# Reshaping a minibinder against a Naegleria RRM protein

The target is an RRM domain-containing protein from Naegleria.

Target sequence: MQNNTSMMKQRLNEEKDKDPEFLKRTICVLELPFVVDEQQVGNFFKKCDGGVKRLEIIRSGALVFSAAFVEFNKQKGKKKAIELSEKVGQEYDVIILSSEDFLEDKIPTRKEASKSAGSKNTTGGPCKNQ

Starting binder sequence: SLEEIEERLEDRIEDLRDEYARLVKAMFAEMDKTESEKKKEKIKKKYNKKMEKVWNKILKLNKRLRKVRKALQ

Predicted complex (target, then binder):
Amino acid sequence: MQNNTSMMKQRLNEEKDKDPEFLKRTICVLELPFVVDEQQVGNFFKKCDGGVKRLEIIRSGALVFSAAFVEFNKQKGKKKAIELSEKVGQEYDVIILSSEDFLEDKIPTRKEASKSAGSKNTTGGPCKNQ
Amino acid sequence: SLEEIEERLEDRIEDLRDEYARLVKAMFAEMDKTESEKKKEKIKKKYNKKMEKVWNKILKLNKRLRKVRKALQ
């Protein structure tokens, strides 16, 4: 299956080139079920300040899951979406992260995305900061 | 134990995601058998109902999993 990551990076960079502030208002939603449309994705974030300006679902015809970016009208809306990302992501079975983290390949696994901050009862990785 | 329940929920959710993937692939395979846009829409509607049911099961299990993970904190 072809990976949506490269297609999403291309689209984010194109929009960033048009508007240097684009990433500051924008998040990524990964592993969207194929049946989820733009209206449903917008509803994930209906409580975010200022609302969604626009969003774009990246669909490859051979892929089972889609990806999207969601641009908010205000940076405050993006910040709220990130604050809610664990709850919303688990509620809708998606992965939510900032567009900056996505472009830096800082993509969490589903397990990492679903856990609260400070979950240290699994000590497989190094524990930084006390 | 809560950790065992967490793992069982995670495994069940993964199985449902696999079932979802099979439904999507079956939908496209069936749609490829016809050139009729009307028949393709009928096929999409049939599979969308099945896919939505599976997705709703995943959402219910995720709600339970969130409660379990919160209890493990």
């Amino acid at each position: 299956m072809q990976n949506n990551t490269s297609m999403m990076k291309q689209r984010l960079n194109e929009e960033k080139d048009k508007d240097p502030e684009f990433l500051k208002r924008t998040i990524c939603v990964l592993e969207l079920p194929f049946v989820v449309d733009e209206q449903q994705v917008g509803n994930f974030f209906k409580k975010c300040d200022g609302g969604v300006k626009r969003l774009e679902i990246i669909r490859s015809g051979a892929l089972v899951f889609s990806a999207a970016f969601v641009e908010f009208n205000k940076q405050k809306g993006k910040k709220k979406a990130i604050e809610l990302s664990e709850k919303v992501g688990q509620e809708y079975d998606v992965i939510i992260l900032s567009s900056e983290d996505f472009l830096e390949d800082k993509i969490p696994t589903r397990k990492e995305a679903s856990k609260s901050a400070g979950s240290k009862n699994t000590t497989g990785g190094p524990c930084k900061n006390q | 134990s809560l950790e065992e329940i967490e793992e069982r929920l995670e495994d069940r959710i993964e199985d449902l995601r696999d079932e979802y993937a099979r439904l999507v692939k079956a939908m496209f395979a069936e749609m490829d058998k016809t050139e009729s846009e009307k028949k393709k829409e009928k096929i999409k509607k049939k599979y969308n109902k099945k896919m939505e049911k599976v997705w709703n099961k995943i959402l219910k299990l995720n709600k339970r999993l969130r409660k379990v993970r919160k209890a493990l904190q």

Every structure and binding outcome described here comes from computation rather than measurement.

## Around the target's Gln90 and Asp93

Q: In step 1, would you expect R66L to help the binder engage the target?

A: No, predicted engagement seems unaffected. Arg66, on the binder's second helix, rests against target Gln90, whereas leucine leans on target Lys87. Elsewhere, binder Arg69 gains a hydrogen bond to Gln90 and binder Asn62 loses one to target Asp93. The positive charge at 66 appears dispensable. The starting design remains the incumbent, the best so far.

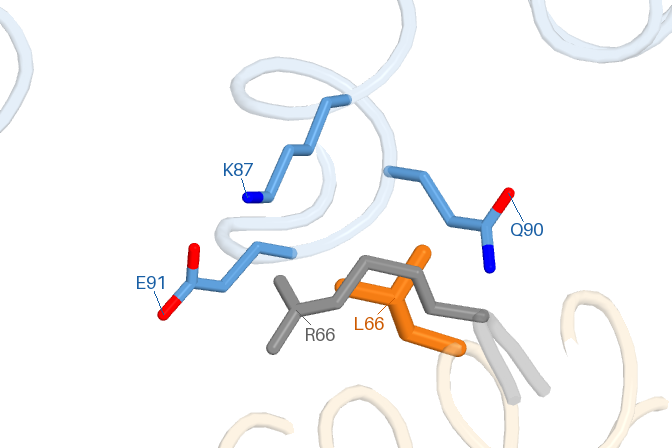
R66L near target Lys87, Gln90 and Glu91, with the old side chain gray, the new one orange and target residues blue, as in all the close-ups. In every panel, a dashed line is a polar contact in that particular model; only those that persist from model to model count as bonds in the text.

Q: In step 2, is predicted binding worse or better with F28V and I58F?

A: Worse, and the pair is dropped. Phe28, on the binder's first helix, lies against target Phe34, and Ile58, on the second, against target Asp93. The variant has no reliable modelled pose. Valine may cover Phe34 poorly, or phenylalanine may crowd Asp93, but the two effects cannot be separated.

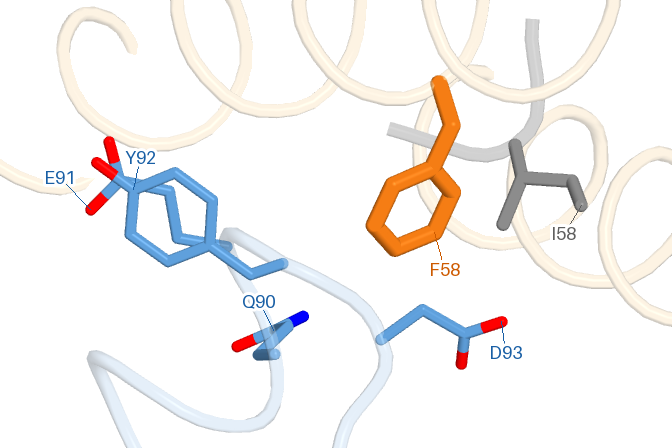
I58F beside target Gln90, Glu91, Tyr92 and Asp93.

Q: In step 3, does R17F disrupt the binder's predicted association with the target?

A: Yes, association is disrupted, and Arg17 stays. This first-helix arginine forms salt bridges with target Glu31 and Asp93 and lies against target Phe65 and Arg110, despite sharing the latter's charge. Phenylalanine yields no dependable pose. A bulky, wholly nonpolar group may be a poor neighbor for these charged residues.

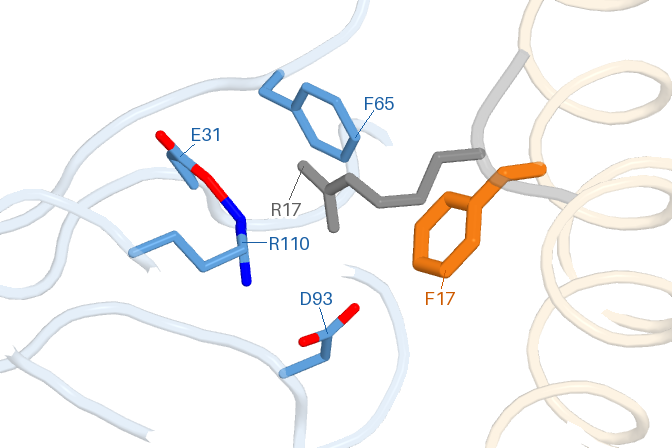
R17F among target Glu31, Phe65, Asp93 and Arg110.

Q: In step 4, how is predicted binding affected by E6Q?

A: It isn't, really. Glu6, early in the binder's first helix, only grazes target Lys115, and glutamine finds no lasting partner. So marginal a contact probably contributes little, charged or not. The incumbent stands.

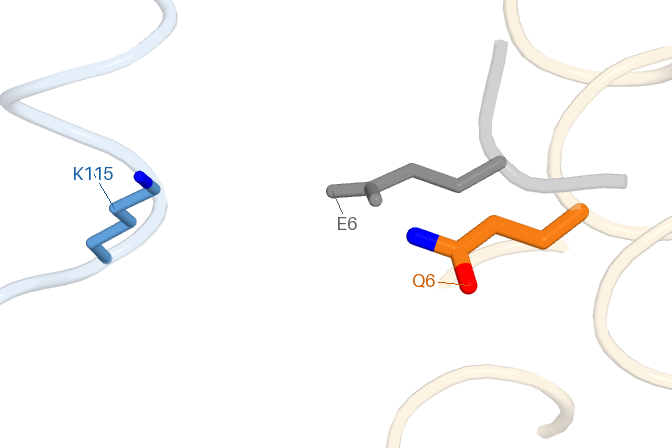
E6Q near target Lys115.

Q: In step 5, is the variant with R17L and Y20L predicted to bind more tightly than the incumbent?

A: No, modelled binding is weaker, and neither replacement is kept. Besides Arg17's salt bridges, the binder gives up first-helix Tyr20, which sits against target Pro33 and Phe65 and hydrogen bonds to the backbone of target Phe34 and Val35. Leucine side chains can form neither kind of bond, which may be why no convincing pose emerges. Either replacement could be responsible.

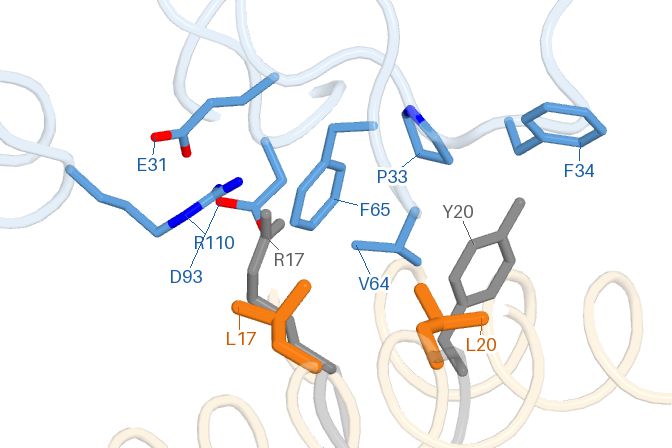
Y20L and R17L with target Glu31, Pro33, Phe34, Val64, Phe65, Asp93 and Arg110.

## The Phe34 and Val35 loop

Q: In step 6, is predicted binding lower or higher after Y20H and N48L?

A: Higher, and this variant becomes the incumbent. The smaller ring of His20 settles against target Pro33 and Phe34. On the second helix, Asn48 only brushes target Val35, while leucine meets both Val35 and Phe34. Binder Val24 and Met51 now reach Phe34 too. Closer nonpolar packing around this loop is a plausible explanation, though the credit belongs to the pair.

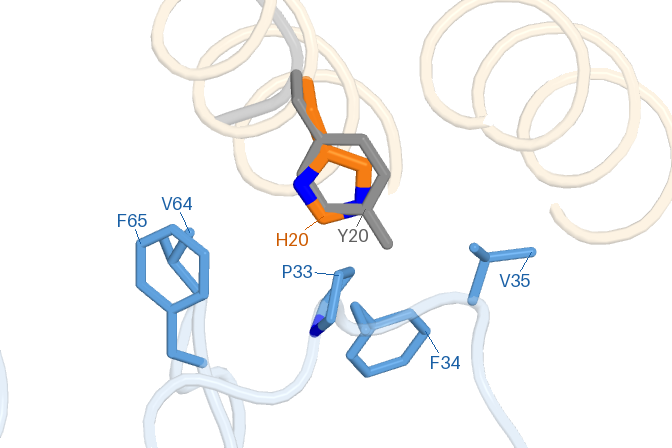
Y20H with target Pro33, Phe34, Val35, Val64 and Phe65.

Q: In step 7, would you expect L48V and I58M to help engagement?

A: No, computed engagement is about the same, so Leu48 and Ile58 stay. The shorter Val48 loses target Phe34 and scarcely reaches Val35, and Met58 has only a glancing contact with target Asp93. Binder Glu52 moves against Val35, while binder Asn62 and Arg69 lose hydrogen bonds to target Asp93 and Ser114. The contacts do not explain why these losses cost so little.

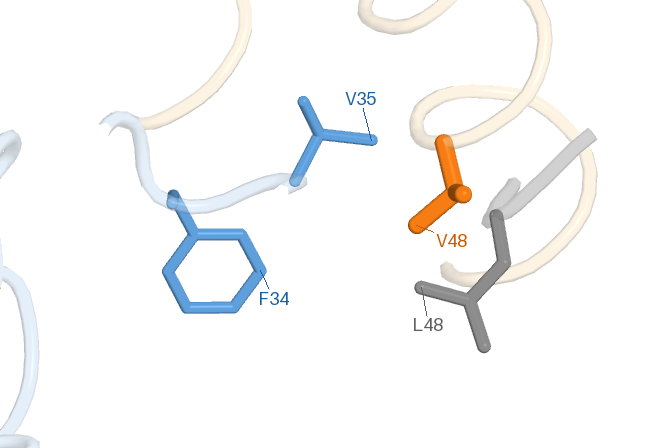
L48V beside target Phe34 and Val35.

Q: In step 8, is predicted binding worse or better with H20L and F28M?

A: Worse, so the incumbent holds. Binder His20 lies against target Pro33 and Phe34, and binder Phe28 against target Phe34 and Ala62. With both rings gone, the variant cannot be placed with confidence. Flat, rigid side chains may fit around Phe34 better than aliphatic ones, though neither replacement is tested alone.

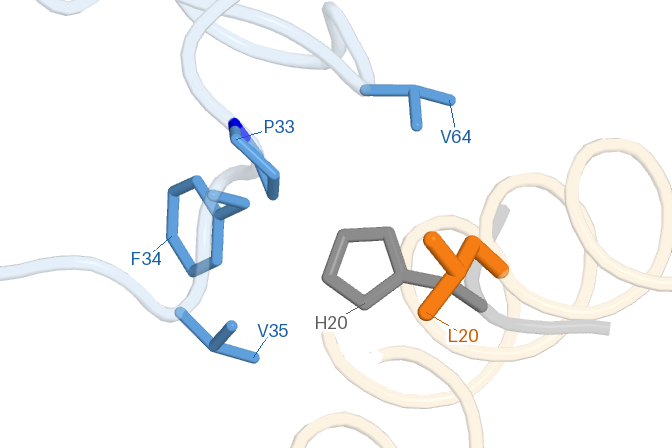
H20L with target Pro33, Phe34, Val35 and Val64.

## Between Phe65 and Gln90

Q: In step 9, do R17G and R66G disrupt the predicted association?

A: No, association is essentially unaffected, and the glycines are not adopted. In the incumbent, Arg17 pairs with target Asp93 but also lies against the positive target Arg110. Gly17 makes no stable contact, and Gly66 hardly reaches target Gln90, where Arg66 rests. Binder Asn62 trades its hydrogen bond to Asp93 for one from its own backbone to Gln90. Perhaps repulsion from Arg110 offsets much of what Arg17's salt bridge provides.

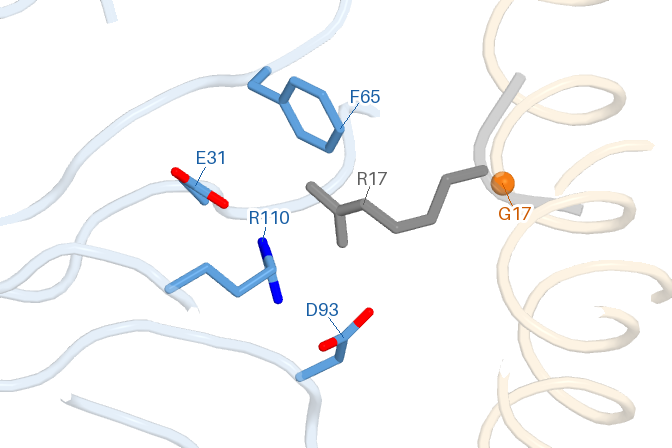
R17G among target Glu31, Phe65, Asp93 and Arg110.

Q: In step 10, how is predicted binding affected by R17Y?

A: Positively, and by a wide margin, making this the new incumbent. Tyr17 lays its ring against target Phe65 and hydrogen bonds to target Asp93, with no positive charge to oppose Arg110. Binder His20 gains contact with target Val35, and binder Asn62 bonds to the backbone of target Glu91 instead of to Asp93. Binder Ile58 and Arg69 lose their contacts with target Asp93 and Ser114.

The comparison with phenylalanine in step 3 suggests that the hydroxyl lets a ring sit comfortably beside an acid, although that step uses an earlier binder.

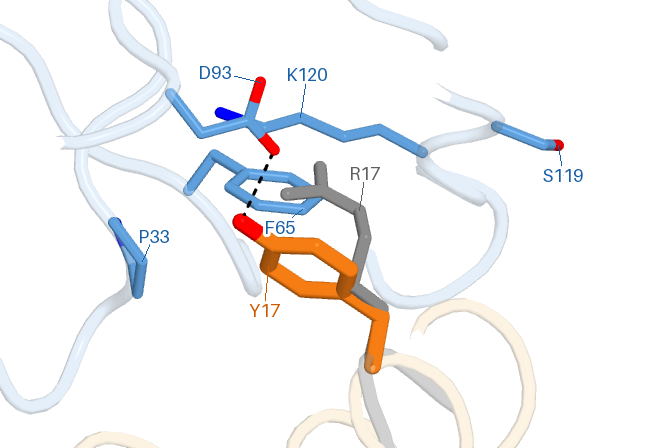
R17Y with target Pro33, Phe65, Asp93, Ser119 and Lys120, the old binder superimposed on the new pose.

Q: In step 11, is the Y17L variant expected to bind more tightly than the incumbent?

A: No, predicted binding is far weaker, and Tyr17 stays. Leucine offers neither an aromatic face for target Phe65 nor a hydrogen bond for target Asp93, and no trustworthy pose results. As with phenylalanine, nonpolar bulk alone seems ill suited to this spot.

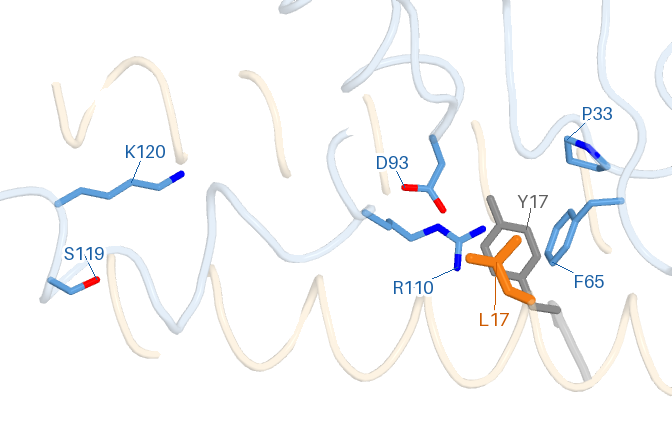
Y17L with target Pro33, Phe65, Asp93, Arg110, Ser119 and Lys120.

## The loops bearing Phe34 and Val64

Q: In step 12, is predicted binding lower or higher after H20L and A21N?

A: Much lower, and both are discarded. In the incumbent, His20 nestles among target Pro33, Phe34, Val35 and Val64 and hydrogen bonds to the backbone of Phe34 and Val35. Leucine keeps only a faint contact with Val64. Next door, binder Asn21 touches Val64 as alanine does, and binder Val24 gains target Ala62. Losing histidine's contacts is the likelier cause, but putting a polar amide against Val64 may also cost something.

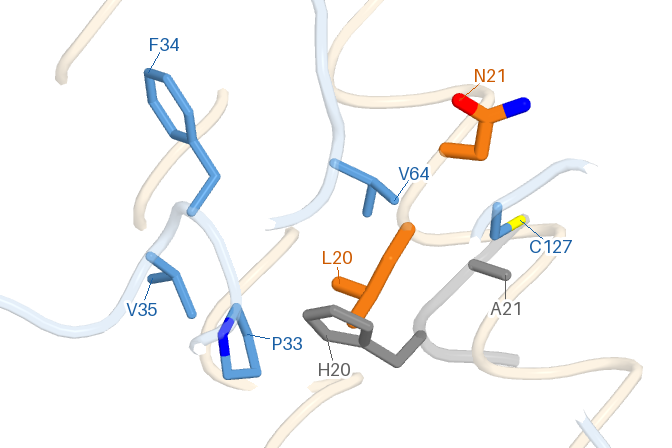
H20L and A21N with target Pro33, Phe34, Val35, Val64 and Cys127.

Q: In step 13, would you expect F28I and N62R to help engagement?

A: No, they should hinder it badly, and the incumbent is kept. Ile28 loses phenylalanine's contact with target Phe34 and only skims target Gly61 and Ala62. On the second helix, Asn62 hydrogen bonds to the backbone of target Gln90 and Glu91. Arginine keeps the Gln90 bond, loses the other and forms a salt bridge with target Asp93. The binder shifts, bringing its Trp55 against target Tyr92. The new contacts apparently cannot repay the losses, though the blame cannot be divided between the replacements.

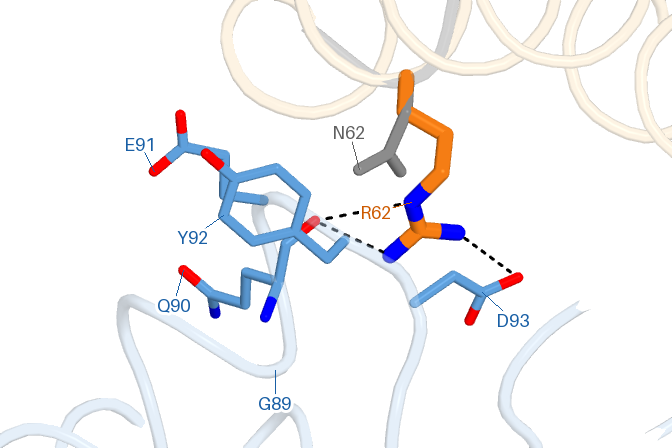
N62R with target Gly89, Gln90, Glu91, Tyr92 and Asp93, the old binder superimposed on the new pose.

Q: In step 14, is predicted binding worse or better with M51L?

A: Far worse, so Met51 stays. From the second helix, methionine reaches both target Phe34 and Val35, whereas leucine reaches only Val35. Binder His20 also loses its hydrogen bond to the Phe34 backbone and its packing against Val35. Both side chains are hydrophobic, so shape probably decides: the long, unbranched methionine seems to fit the loop in a way that also keeps His20 seated.

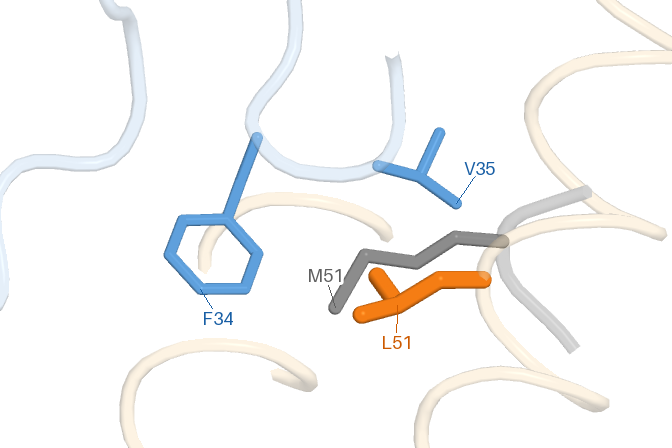
M51L beside target Phe34 and Val35.

Q: In step 15, does V24I disrupt the predicted association?

A: Yes, association is disrupted, and Val24 is retained. This first-helix valine touches target Phe34. Isoleucine adds target Ala62 and Val64, and binder Trp55 gains target Tyr92. However, binder Met51 loses Phe34, and binder His20 and Asn62 lose hydrogen bonds to the backbone of target Phe34 and Glu91, respectively. The extra carbon may act as a wedge, gaining local contact while unseating its neighbors.

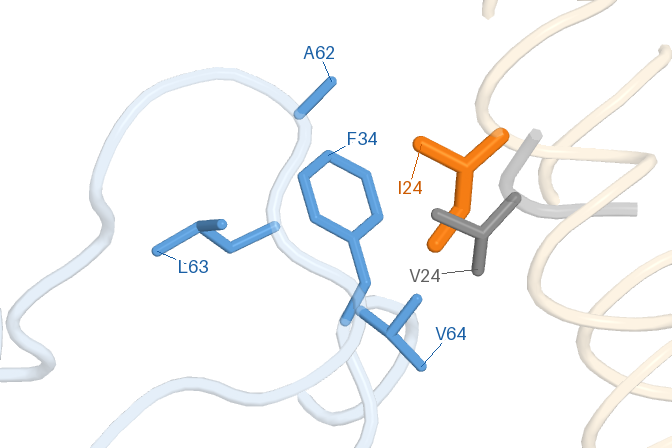
V24I among target Phe34, Ala62, Leu63 and Val64.

## Along the binder's helices

Q: In step 16, how is predicted binding affected by Y17S and L59F?

A: Very negatively, and neither is carried forward. Binder Tyr17 links target Phe65 and Asp93, while Leu59, on the second helix, rests on target Tyr92. The variant has no credible pose. Serine keeps a hydroxyl but probably lacks the reach to stand in for tyrosine, and the larger Phe59 may also fit poorly.

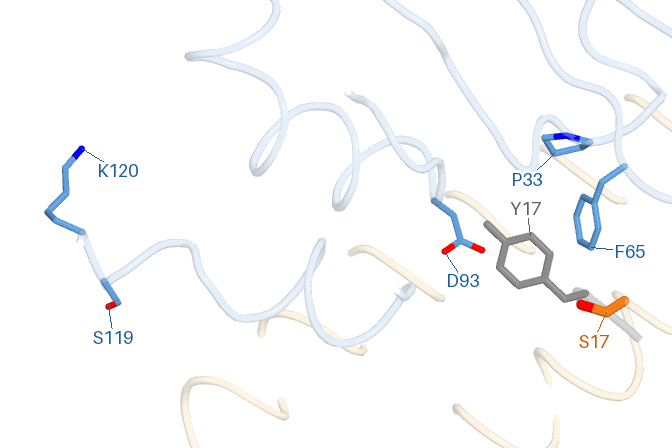
Y17S with target Pro33, Phe65, Asp93, Ser119 and Lys120.

Q: In step 17, is the D18Q variant predicted to bind more tightly than the incumbent?

A: No, modelled binding is essentially unchanged, and Asp18 stays. Although this first-helix position adjoins Tyr17, neither aspartate nor glutamine holds a contact with the target, which probably explains the indifference.

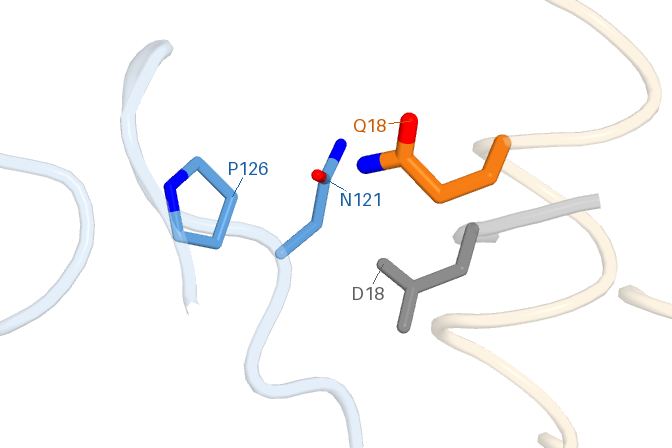
D18Q with target Asn121 and Pro126.

Q: In step 18, is predicted binding lower or higher after E52D and R66L?

A: Higher, and both are kept. On the second helix, Glu52 just brushes target Val35, and the shorter aspartate lightly touches Val35 and target Gln40. Leu66 rests against target Gln90, as arginine does. These small differences do not explain the gain. R66L alone is neutral in step 1, but on an earlier binder, so E52D cannot take sole credit.

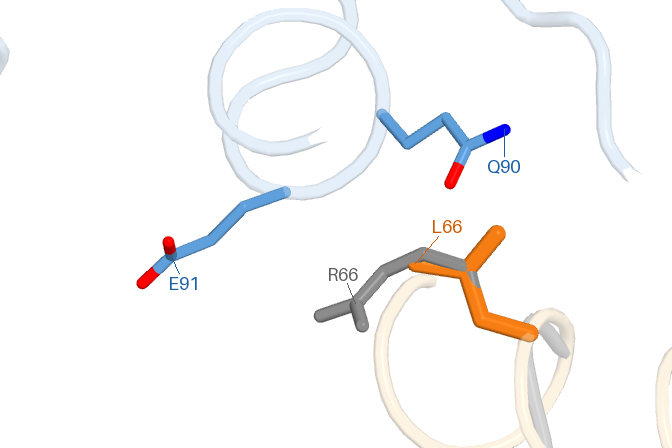
R66L beside target Gln90 and Glu91, the old binder superimposed on the new pose.

## What the target wants from a binder

The step 18 design is the best overall, carrying R17Y, Y20H, N48L, E52D and R66L. Its modelled interface is confident, and it is predicted to bind far better than the starting design.

Final binder sequence: SLEEIEERLEDRIEDLYDEHARLVKAMFAEMDKTESEKKKEKIKKKYLKKMDKVWNKILKLNKRLLKVRKALQ

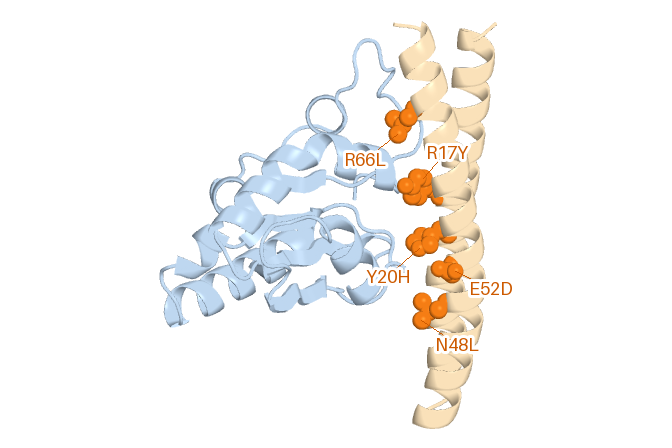
The whole final complex, with the target pale blue, the binder pale orange and side chains that differ from the start as orange spheres.

The predictions favor a closely fitted, mostly nonpolar surface around target Pro33, Phe34, Val35 and Val64. Binder His20 supplies a ring that also hydrogen bonds to the loop's backbone, surrounded by Ala21, Val24, Met27, Phe28, Leu48, Met51 and Trp55. Shape matters here: position 24 prefers valine to the larger isoleucine, and 51 prefers unbranched methionine to leucine. Every variant with leucine at 20 or without the ring at 28 fares worse, though each carries a second replacement.

At binder position 17, the predictions favor tyrosine, with a ring for target Phe65 and a hydroxyl for target Asp93. Purely nonpolar bulk there is best avoided. Nearby, the final binder keeps Leu59 against target Tyr92 and Asn62 bonded to the backbone of target Gln90 and Glu91. Binder positions 6, 18 and 66 tolerate the replacements tried, and 48 and 58 accept a modest paired change.

Above all, the predictions favor keeping the fit around target Phe34 and the polar ring at binder position 17 over adding bulk or a salt bridge at their expense.